Client: How does an antibody hold a site that mixes positive charge, negative charge and greasy side chains? My target is the UPF0434 protein G3I18_36475.

Target sequence: MKPDDPLLRILACPLDKGPLRLLAADDGEGEALYNPRLRRRYPVVDGIPQLLPSSGEQVPEEEHERLLARAAEAPGTAP

Starting antibody Fv: VH: QVQLVQSGAEVKKPGASVKVSCKASGYTFTDFEIHWVRQAPGQGLEWMGYIDPKRGTINYNEKFKGKATMTSDTSASTAYMELSSLRSDDTAVYYCARYDFKISGLTYWGQGTTVTVSS VL: DIVMTQSPSTLSASVGDRVTITCKASQSVRLMLAWYQQKPGKAPKLLISDAIILQSGVPSRFSGSGSGTEFTLTISSLQPDDFATYFCQQRSRSPYTFGQGTKLEIK

The two are predicted to dock like this:
Amino acid sequence: MKPDDPLLRILACPLDKGPLRLLAADDGEGEALYNPRLRRRYPVVDGIPQLLPSSGEQVPEEEHERLLARAAEAPGTAP
Amino acid sequence: QVQLVQSGAEVKKPGASVKVSCKASGYTFTDFEIHWVRQAPGQGLEWMGYIDPKRGTINYNEKFKGKATMTSDTSASTAYMELSSLRSDDTAVYYCARYDFKISGLTYWGQGTTVTVSS
Amino acid sequence: DIVMTQSPSTLSASVGDRVTITCKASQSVRLMLAWYQQKPGKAPKLLISDAIILQSGVPSRFSGSGSGTEFTLTISSLQPDDFATYFCQQRSRSPYTFGQGTKLEIK
């Protein structure tokens, strides 16, 4: 999924309906969409976002800043 | 099957220490945090902290710093909590519980360990 | 610390009643709230995560709602098995505090 993919403008977190930030695949971690407000990530499998509530995973407080630093800025997004 | 089995009940005198064990089975121990929660007689639940066995990270509730020491032994798939300088108000049931990041909650709990501090 | 305040502290109700238990946070926890049920002599059981997500094996008469600072656990038709104490817990910011509990007594 490209960082400027038009889908990022319309995709929303299934829980709070807010914007998601793209996390590129990294060593040992797959491509994902990140909700920094709820510290919740959703996998992207073969370019297809998995946006069911059950597909998400909470991120530990200690990992939030690391993921936020990696995350692409979401289009037109608040914090 | 995921299971957390805690050590048995303890009766201690004031000033002593106690170490409660929490042996995990049925899953990869290092993949999940172990949280500790206490419940004094007739009272509510009180979060004490957690240990992340993979990272070695420990997060204490400030209230219990200096009272509780959390450790783990990954080769034994066991988490421990030691309580020092016991007082009568440390009398409680102490639970370990596994935090599940996919669920966002404490999904499996030990049976609890009753620690009684009396003179 | 985020203080979680539950109301009521004790609730008596009849089988078939609609029961509502409230949990208030001293500051926003967004949706990062869970509900637990505890029966006497037993460990707590997770009912609802992220304010609204019903856990597998929990009867559909249980539901959660709310966000920010105010949350509700509802039992749509109270059953005898629902006699227990209920706790909310926030996971927004350490320490991950519990509410003081609501004891549900069935008449």

Consultant: Each patch needs its own chemistry. The heavy chain mainly faces the target's acidic stretch from Glu57 to Glu63. The light chain covers target Leu15 and Leu38 and reaches Glu61, and both chains meet the basic cluster of target Arg37, Arg39 and Arg40. Numbering is sequential along each chain, with no antibody scheme. All structures and outcomes here are computed, not measured. The template is the best design so far, beginning with yours.

Client: Tighter or looser binding after heavy-chain S104Y?

Consultant: Much looser, by prediction. Ser104 in CDR-H3 hydrogen-bonds to target Arg40, whereas the tyrosine mutant cannot be placed reliably on the target. The ring is probably too large for the space serine occupies.

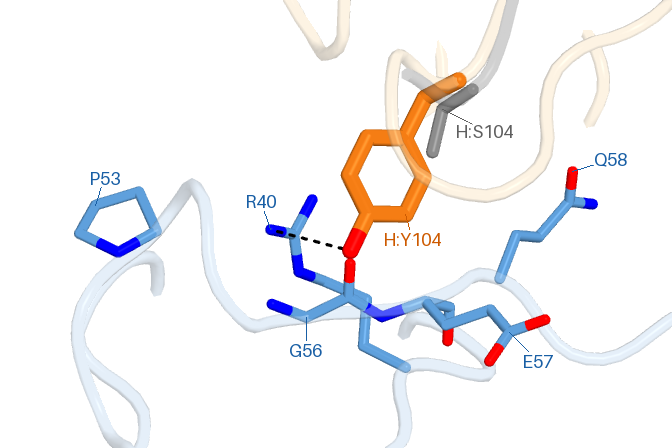
Heavy-chain S104Y near target Arg40, Glu57 and Gln58, with the old side chain gray, the new one orange and target residues blue. Throughout, dashed lines are the polar contacts of just the one model drawn; the text follows the consensus of the predictions, so the two can differ.

Client: In which direction do heavy-chain Y99G and light-chain R93L push binding?

Consultant: Sharply downward, in the model. Tyr99 in CDR-H3 lies against target Gln58 and hydrogen-bonds to it, while Arg93 in CDR-L3 only grazes target Glu61. No dependable complex emerges for the mutant. Losing the ring seems the likelier cause, but the two substitutions aren't separated.

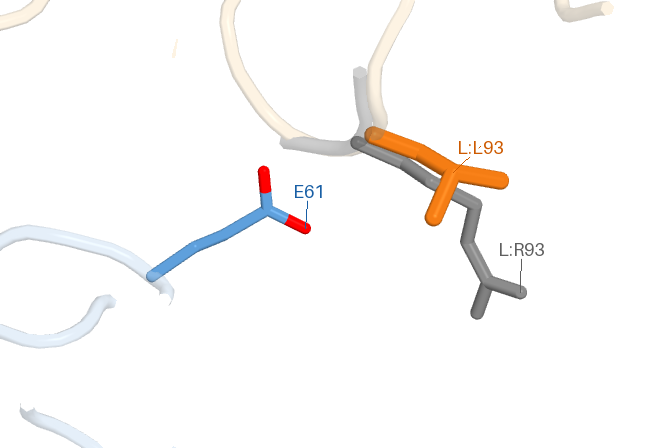
Light-chain R93L near target Glu61, with the mutant laid onto the template's pose.

Client: Rate heavy-chain F101K as a modification.

Consultant: Beneficial to predicted binding, so this becomes the template. Phe101 in CDR-H3 rests against target Glu57, Gln58 and Pro60. Lysine gives up the proline, keeps the other contacts, including a backbone-to-backbone hydrogen bond with Gln58, and adds a salt bridge to Glu57. Heavy-chain Lys102 also gains a backbone hydrogen bond to target Arg40, while heavy-chain Tyr99 loses its bond to Gln58. Charge pairing appears to suit this acidic loop better than an aromatic ring does.

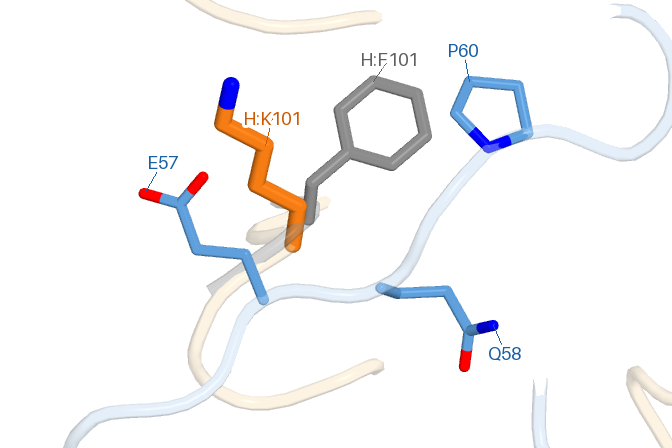
Heavy-chain F101K with target Glu57, Gln58 and Pro60.

Client: Tell me if heavy-chain F32Y with K101L compromises binding.

Consultant: Yes, predicted binding is compromised. Position 32 in CDR-H1 makes no lasting target contact as either residue. Leu101 regains target Pro60, and heavy-chain Tyr99 its bond to target Gln58, but the Glu57 salt bridge disappears, as does the bond from heavy-chain Lys102 to target Arg40. That fits a preference for positive charge at 101, though F32Y may contribute.

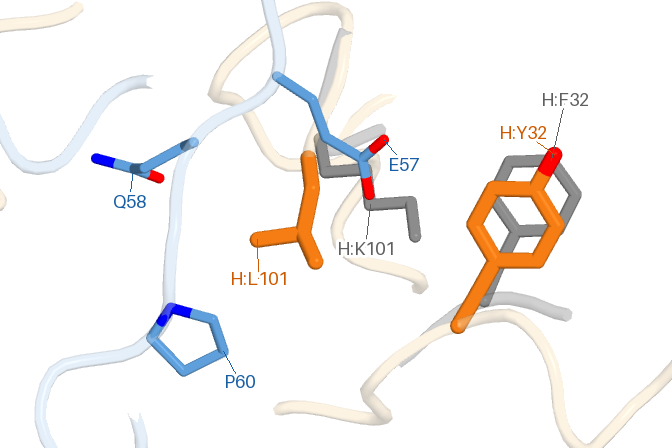
Heavy-chain K101L and F32Y with target Glu57, Gln58 and Pro60.

Client: Would you keep the heavy-chain Y50H mutant or drop it?

Consultant: Drop it; modelled binding suffers badly. Tyr50 in CDR-H2 hydrogen-bonds to Glu62 on a target helix, and histidine hardly reaches that glutamate. The shorter side chain presumably cannot put a donor where the tyrosine hydroxyl sits.

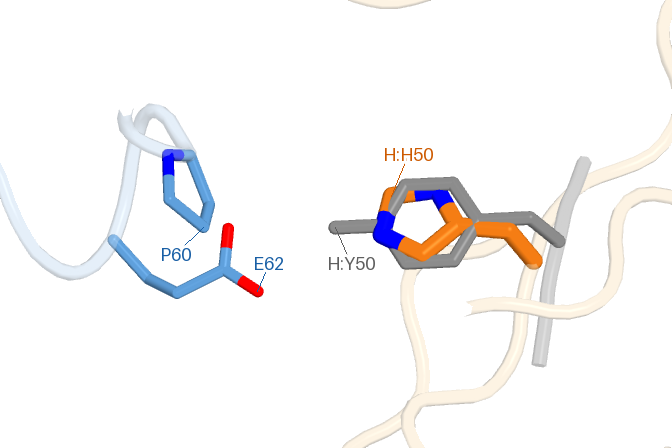
Heavy-chain Y50H with target Pro60 and Glu62.

Client: How would you characterise the impact of light-chain L31M and M32S on the bound state?

Consultant: It is predicted to be destabilised. In CDR-L1, Met31 keeps leucine's contacts with target Leu15, Asp16 and Leu38, but Ser32 only brushes Leu38, where methionine packs against it. Light-chain Arg91 also loses its backbone hydrogen bond to target Arg39. A small polar residue probably covers this greasy patch poorly, although either substitution could be responsible.

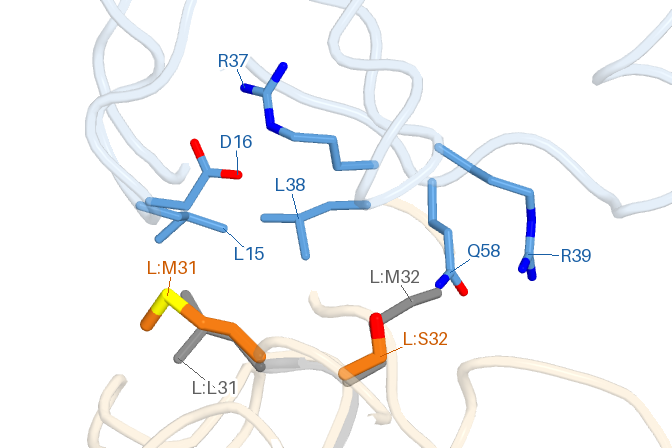
Light-chain L31M and M32S with target Leu15, Asp16, Leu38 and Gln58.

Client: Tighter or looser after heavy-chain E33Q and light-chain L31V?

Consultant: Far looser, the prediction says. Glu33 in CDR-H1 just skims target Pro60, while Leu31 sits against target Leu15, Asp16 and Leu38. Both substitutions look conservative, yet the mutant has no trustworthy bound arrangement. Valine may be too short, or the glutamate's charge may matter; this pair cannot tell us which.

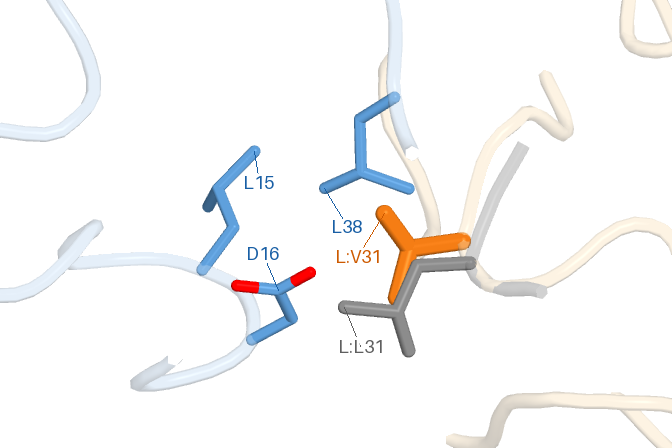
Light-chain L31V with target Leu15, Asp16 and Leu38.

Client: In which direction does light-chain L31F push binding?

Consultant: Steeply downward, as computed. Leucine's fit against target Leu15, Asp16 and Leu38 gives way to a complex too uncertain to read. Phenylalanine is hydrophobic too, so I infer that this patch also selects for size and shape.

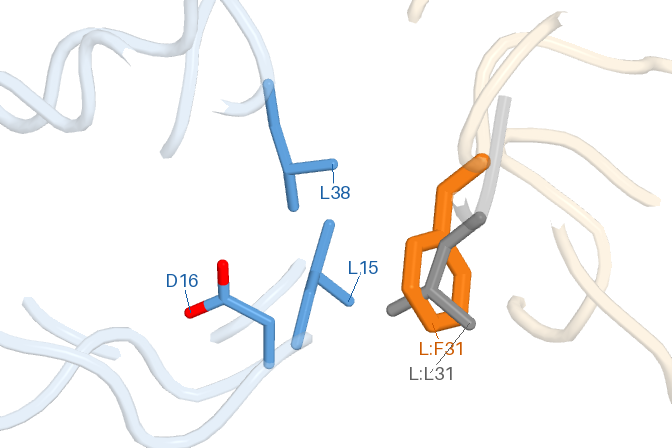
Light-chain L31F with target Leu15, Asp16 and Leu38.

Client: How do you rate light-chain R91I?

Consultant: Most likely neutral for predicted binding, so the template stays. This CDR-L3 position bonds to target Arg39 through its backbone, which isoleucine does as well. Elsewhere, heavy-chain Tyr99 regains its bond to target Gln58 and heavy-chain Lys101 loses packing against target Glu57, changes that may offset each other.

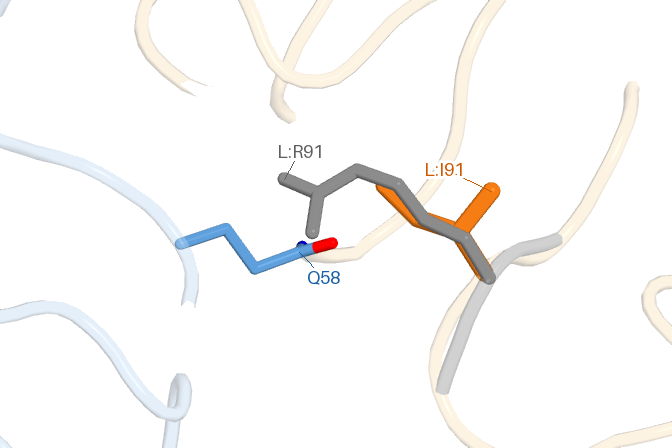
Light-chain R91I with target Gln58.

Client: Tell me if heavy-chain S104R compromises binding.

Consultant: Yes, severely, according to the model. Serine fits beside target Arg40, but with arginine the antibody finds no convincing placement. Positive charge next to Arg40 may add repulsion, though tyrosine's similar result points to bulk as the shared problem.

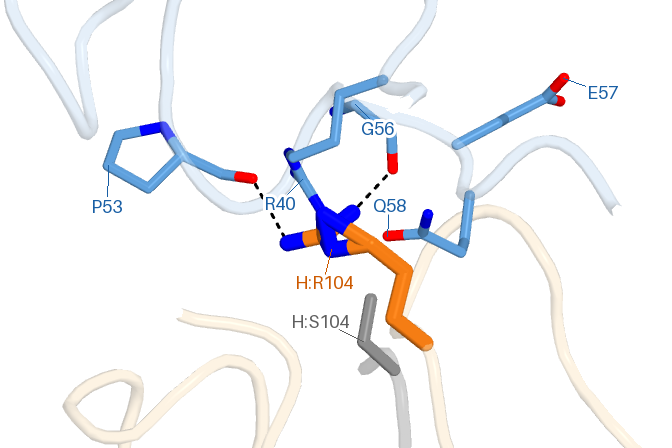
Heavy-chain S104R with target Arg40, Glu57 and Gln58.

Client: Would you keep or drop heavy-chain Y99F?

Consultant: Keep it; predicted binding improves, and it becomes the template. Both rings lie against target Gln58. In the Lys101 template, the tyrosine no longer hydrogen-bonds there, so removing its hydroxyl may avoid the cost of burying an unpaired polar group. The contacts alone don't explain the gain.

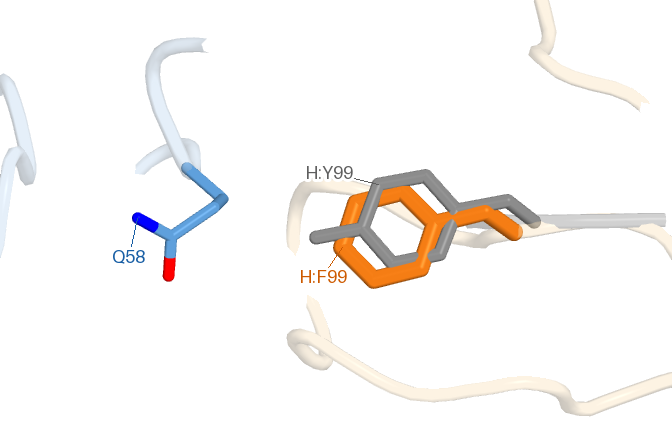
Heavy-chain Y99F with target Gln58.

Client: What is the impact of light-chain R91D on the bound state?

Consultant: Its computed stability is essentially unaltered, and the template keeps arginine. Aspartate retains the backbone bond to target Arg39, removes a positive charge close to it and hydrogen-bonds to target Gln58, which light-chain Met32 now also contacts. However, heavy-chain Lys102 loses a salt bridge to target Glu57, and light-chain Arg30 comes away from target Leu38. The gains and losses seem to cancel.

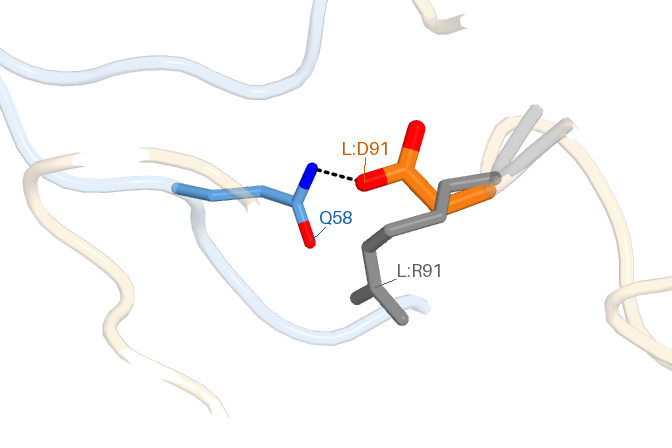
Light-chain R91D with target Gln58.

Client: Tighter or looser after light-chain D50E?

Consultant: Neither, really, in the prediction, so it isn't carried forward. Both acids at this CDR-L2 position rest against target Leu15. The charge is the same, and there appears to be room for the extra methylene.

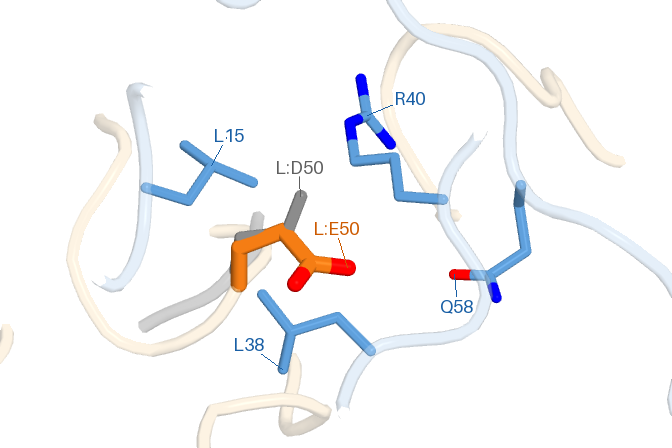
Light-chain D50E with target Leu15, Leu38, Arg40 and Gln58.

Client: In which direction do light-chain M32V and R93N push binding?

Consultant: A long way downward, by prediction. Val32 still contacts target Leu38, and Asn93, like arginine, only grazes target Glu61. The losses appear elsewhere: heavy-chain Ser104 drops a hydrogen bond to target Gln58, and light-chain Tyr96 no longer lies against Glu61. Both mutants that shorten Met32 fare poorly, suggesting its length matters, but neither changes it alone.

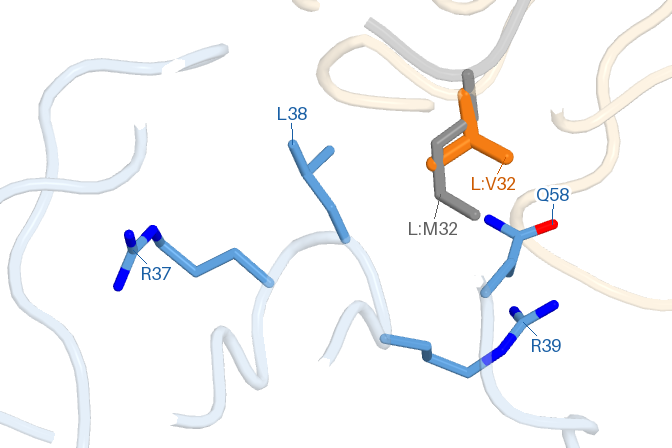
Light-chain M32V with target Arg37, Leu38, Arg39 and Gln58.

Client: Rate light-chain R30N together with R91D.

Consultant: Beneficial, the model indicates, and both enter the template. In CDR-L1, Arg30 leans on target Arg37 and Leu38, whereas Asn30 hydrogen-bonds to the Arg37 backbone. Asp91 again keeps its backbone bond to target Arg39 and adds a bond to target Gln58. As before, light-chain Met32 gains contact with Gln58 and heavy-chain Lys102 loses its salt bridge. Since R91D alone is neutral, R30N seems to make the difference, by itself or in partnership. Removing positive charge beside the target's arginines plausibly helps.

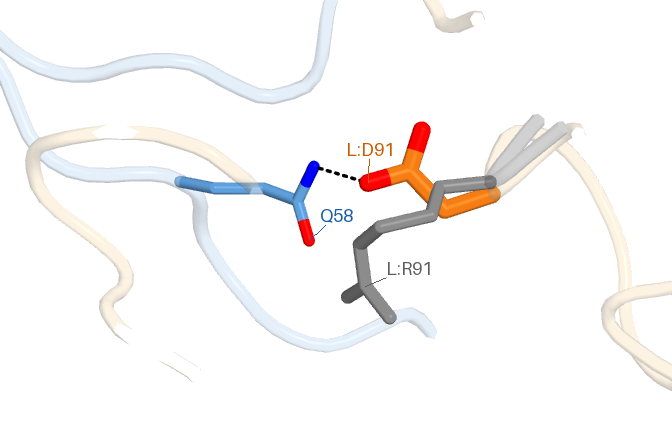
Light-chain R91D with target Gln58.

Client: Tell me if heavy-chain E33G compromises binding.

Consultant: Yes, the expected loss is large. Glu33 makes only glancing contact with target Pro60, yet the glycine mutant has no reliable docked position. The contacts don't account for this. Perhaps the side chain supports neighbouring loops, or glycine leaves CDR-H1 too flexible.

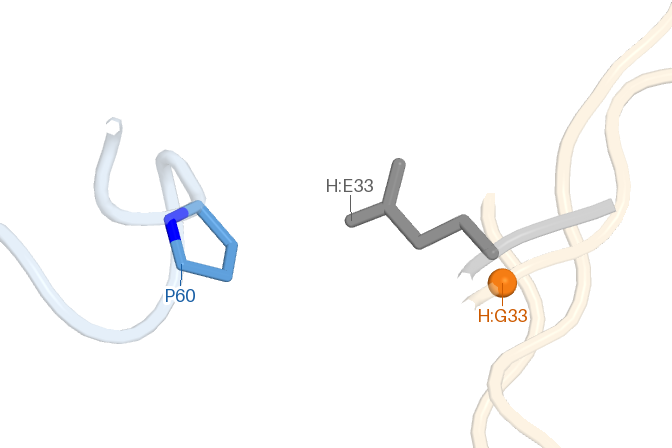
Heavy-chain E33G near target Pro60, with the mutant laid onto the template's pose.

Client: Would you keep or drop heavy-chain S104R with light-chain L31F?

Consultant: Drop it; predicted binding suffers greatly. In this template Ser104 hydrogen-bonds to target Arg40 and Gln58, and Leu31 covers target Leu15, Asp16 and Leu38. The mutant yields no credible complex. Each larger residue is damaging alone in an earlier template, and combining them rescues neither.

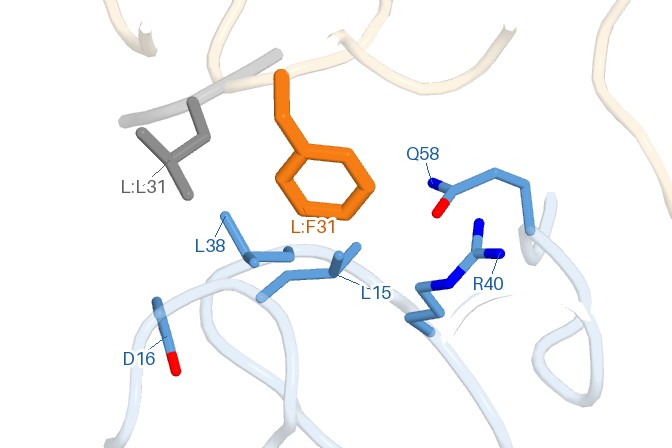
Light-chain L31F with target Leu15, Asp16, Leu38, Arg40 and Gln58.

Client: How would you characterise the bound state after heavy-chain F99Y and S104G?

Consultant: Strongly destabilised, in the model. Tyr99 lies against target Gln58 just as phenylalanine does, but Gly104 loses serine's bonds to target Arg40 and Gln58. Light-chain Met32 and Asp91 also lose their hold on Gln58, although heavy-chain Lys102 regains its salt bridge to target Glu57. The missing serine hydroxyl probably matters, but restoring tyrosine undoes an earlier gain and may share the blame.

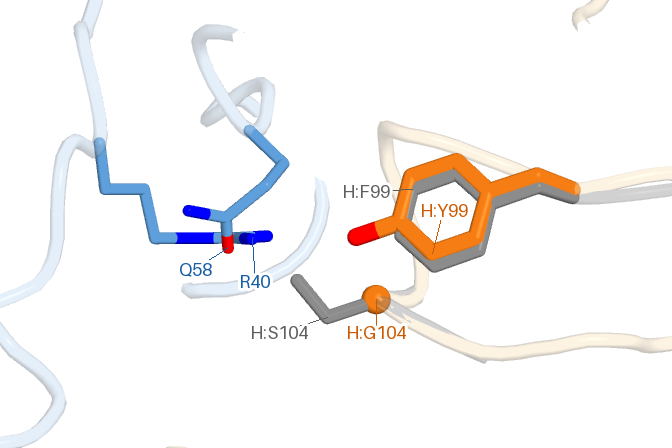
Heavy-chain F99Y and S104G with target Arg40 and Gln58.

Client: Which design comes out best overall?

Consultant: The one carrying heavy-chain Y99F and F101K with light-chain R30N and R91D. Its predicted binding is far better than the starting antibody's, and its interface is modelled with confidence.

Its sequence: VH: QVQLVQSGAEVKKPGASVKVSCKASGYTFTDFEIHWVRQAPGQGLEWMGYIDPKRGTINYNEKFKGKATMTSDTSASTAYMELSSLRSDDTAVYYCARFDKKISGLTYWGQGTTVTVSS VL: DIVMTQSPSTLSASVGDRVTITCKASQSVNLMLAWYQQKPGKAPKLLISDAIILQSGVPSRFSGSGSGTEFTLTISSLQPDDFATYFCQQDSRSPYTFGQGTKLEIK

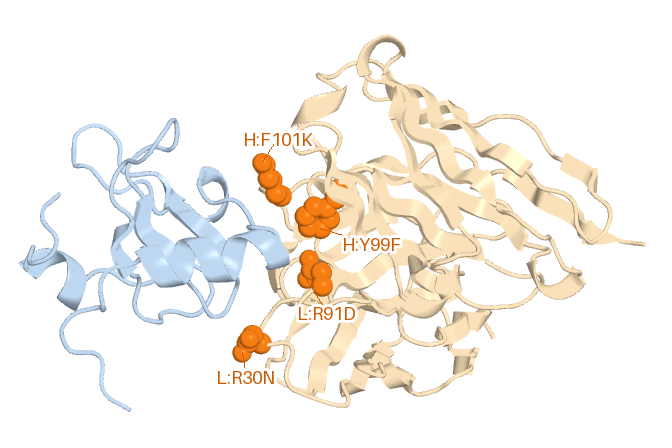
The whole final complex, with the target pale blue, the binder pale orange and the side chains that differ from the start as orange spheres.

Client: So what does this target want from a binder?

Consultant: Along the acidic stretch, the predictions favor positive charges and hydrogen-bond donors. Heavy-chain Lys101 pairs with target Glu57, heavy-chain Arg55 with target Glu62 and Glu63, heavy-chain Tyr50 with Glu62, and light-chain Tyr96 with target Glu61. Around target Gln58, they favor a plain aromatic ring at heavy-chain 99 and a small hydroxyl-bearing serine at heavy-chain 104, which also reaches target Arg40.

Over the target's leucines, they favor light-chain Leu31 and Met32. Beside its arginines, they prefer the neutral and acidic pairing of light-chain Asn30 and Asp91 to two more arginines. Light-chain 91 tolerates quite different side chains, probably because it bonds through its backbone, and light-chain 50 accepts either acid.

They argue against bulk at heavy-chain 104, phenylalanine at light-chain 31 and histidine at heavy-chain 50. Less directly, they discourage shortening light-chain Met32 or putting glycine at heavy-chain 99 or 104. They also favor keeping heavy-chain Glu33, however little of the target it touches.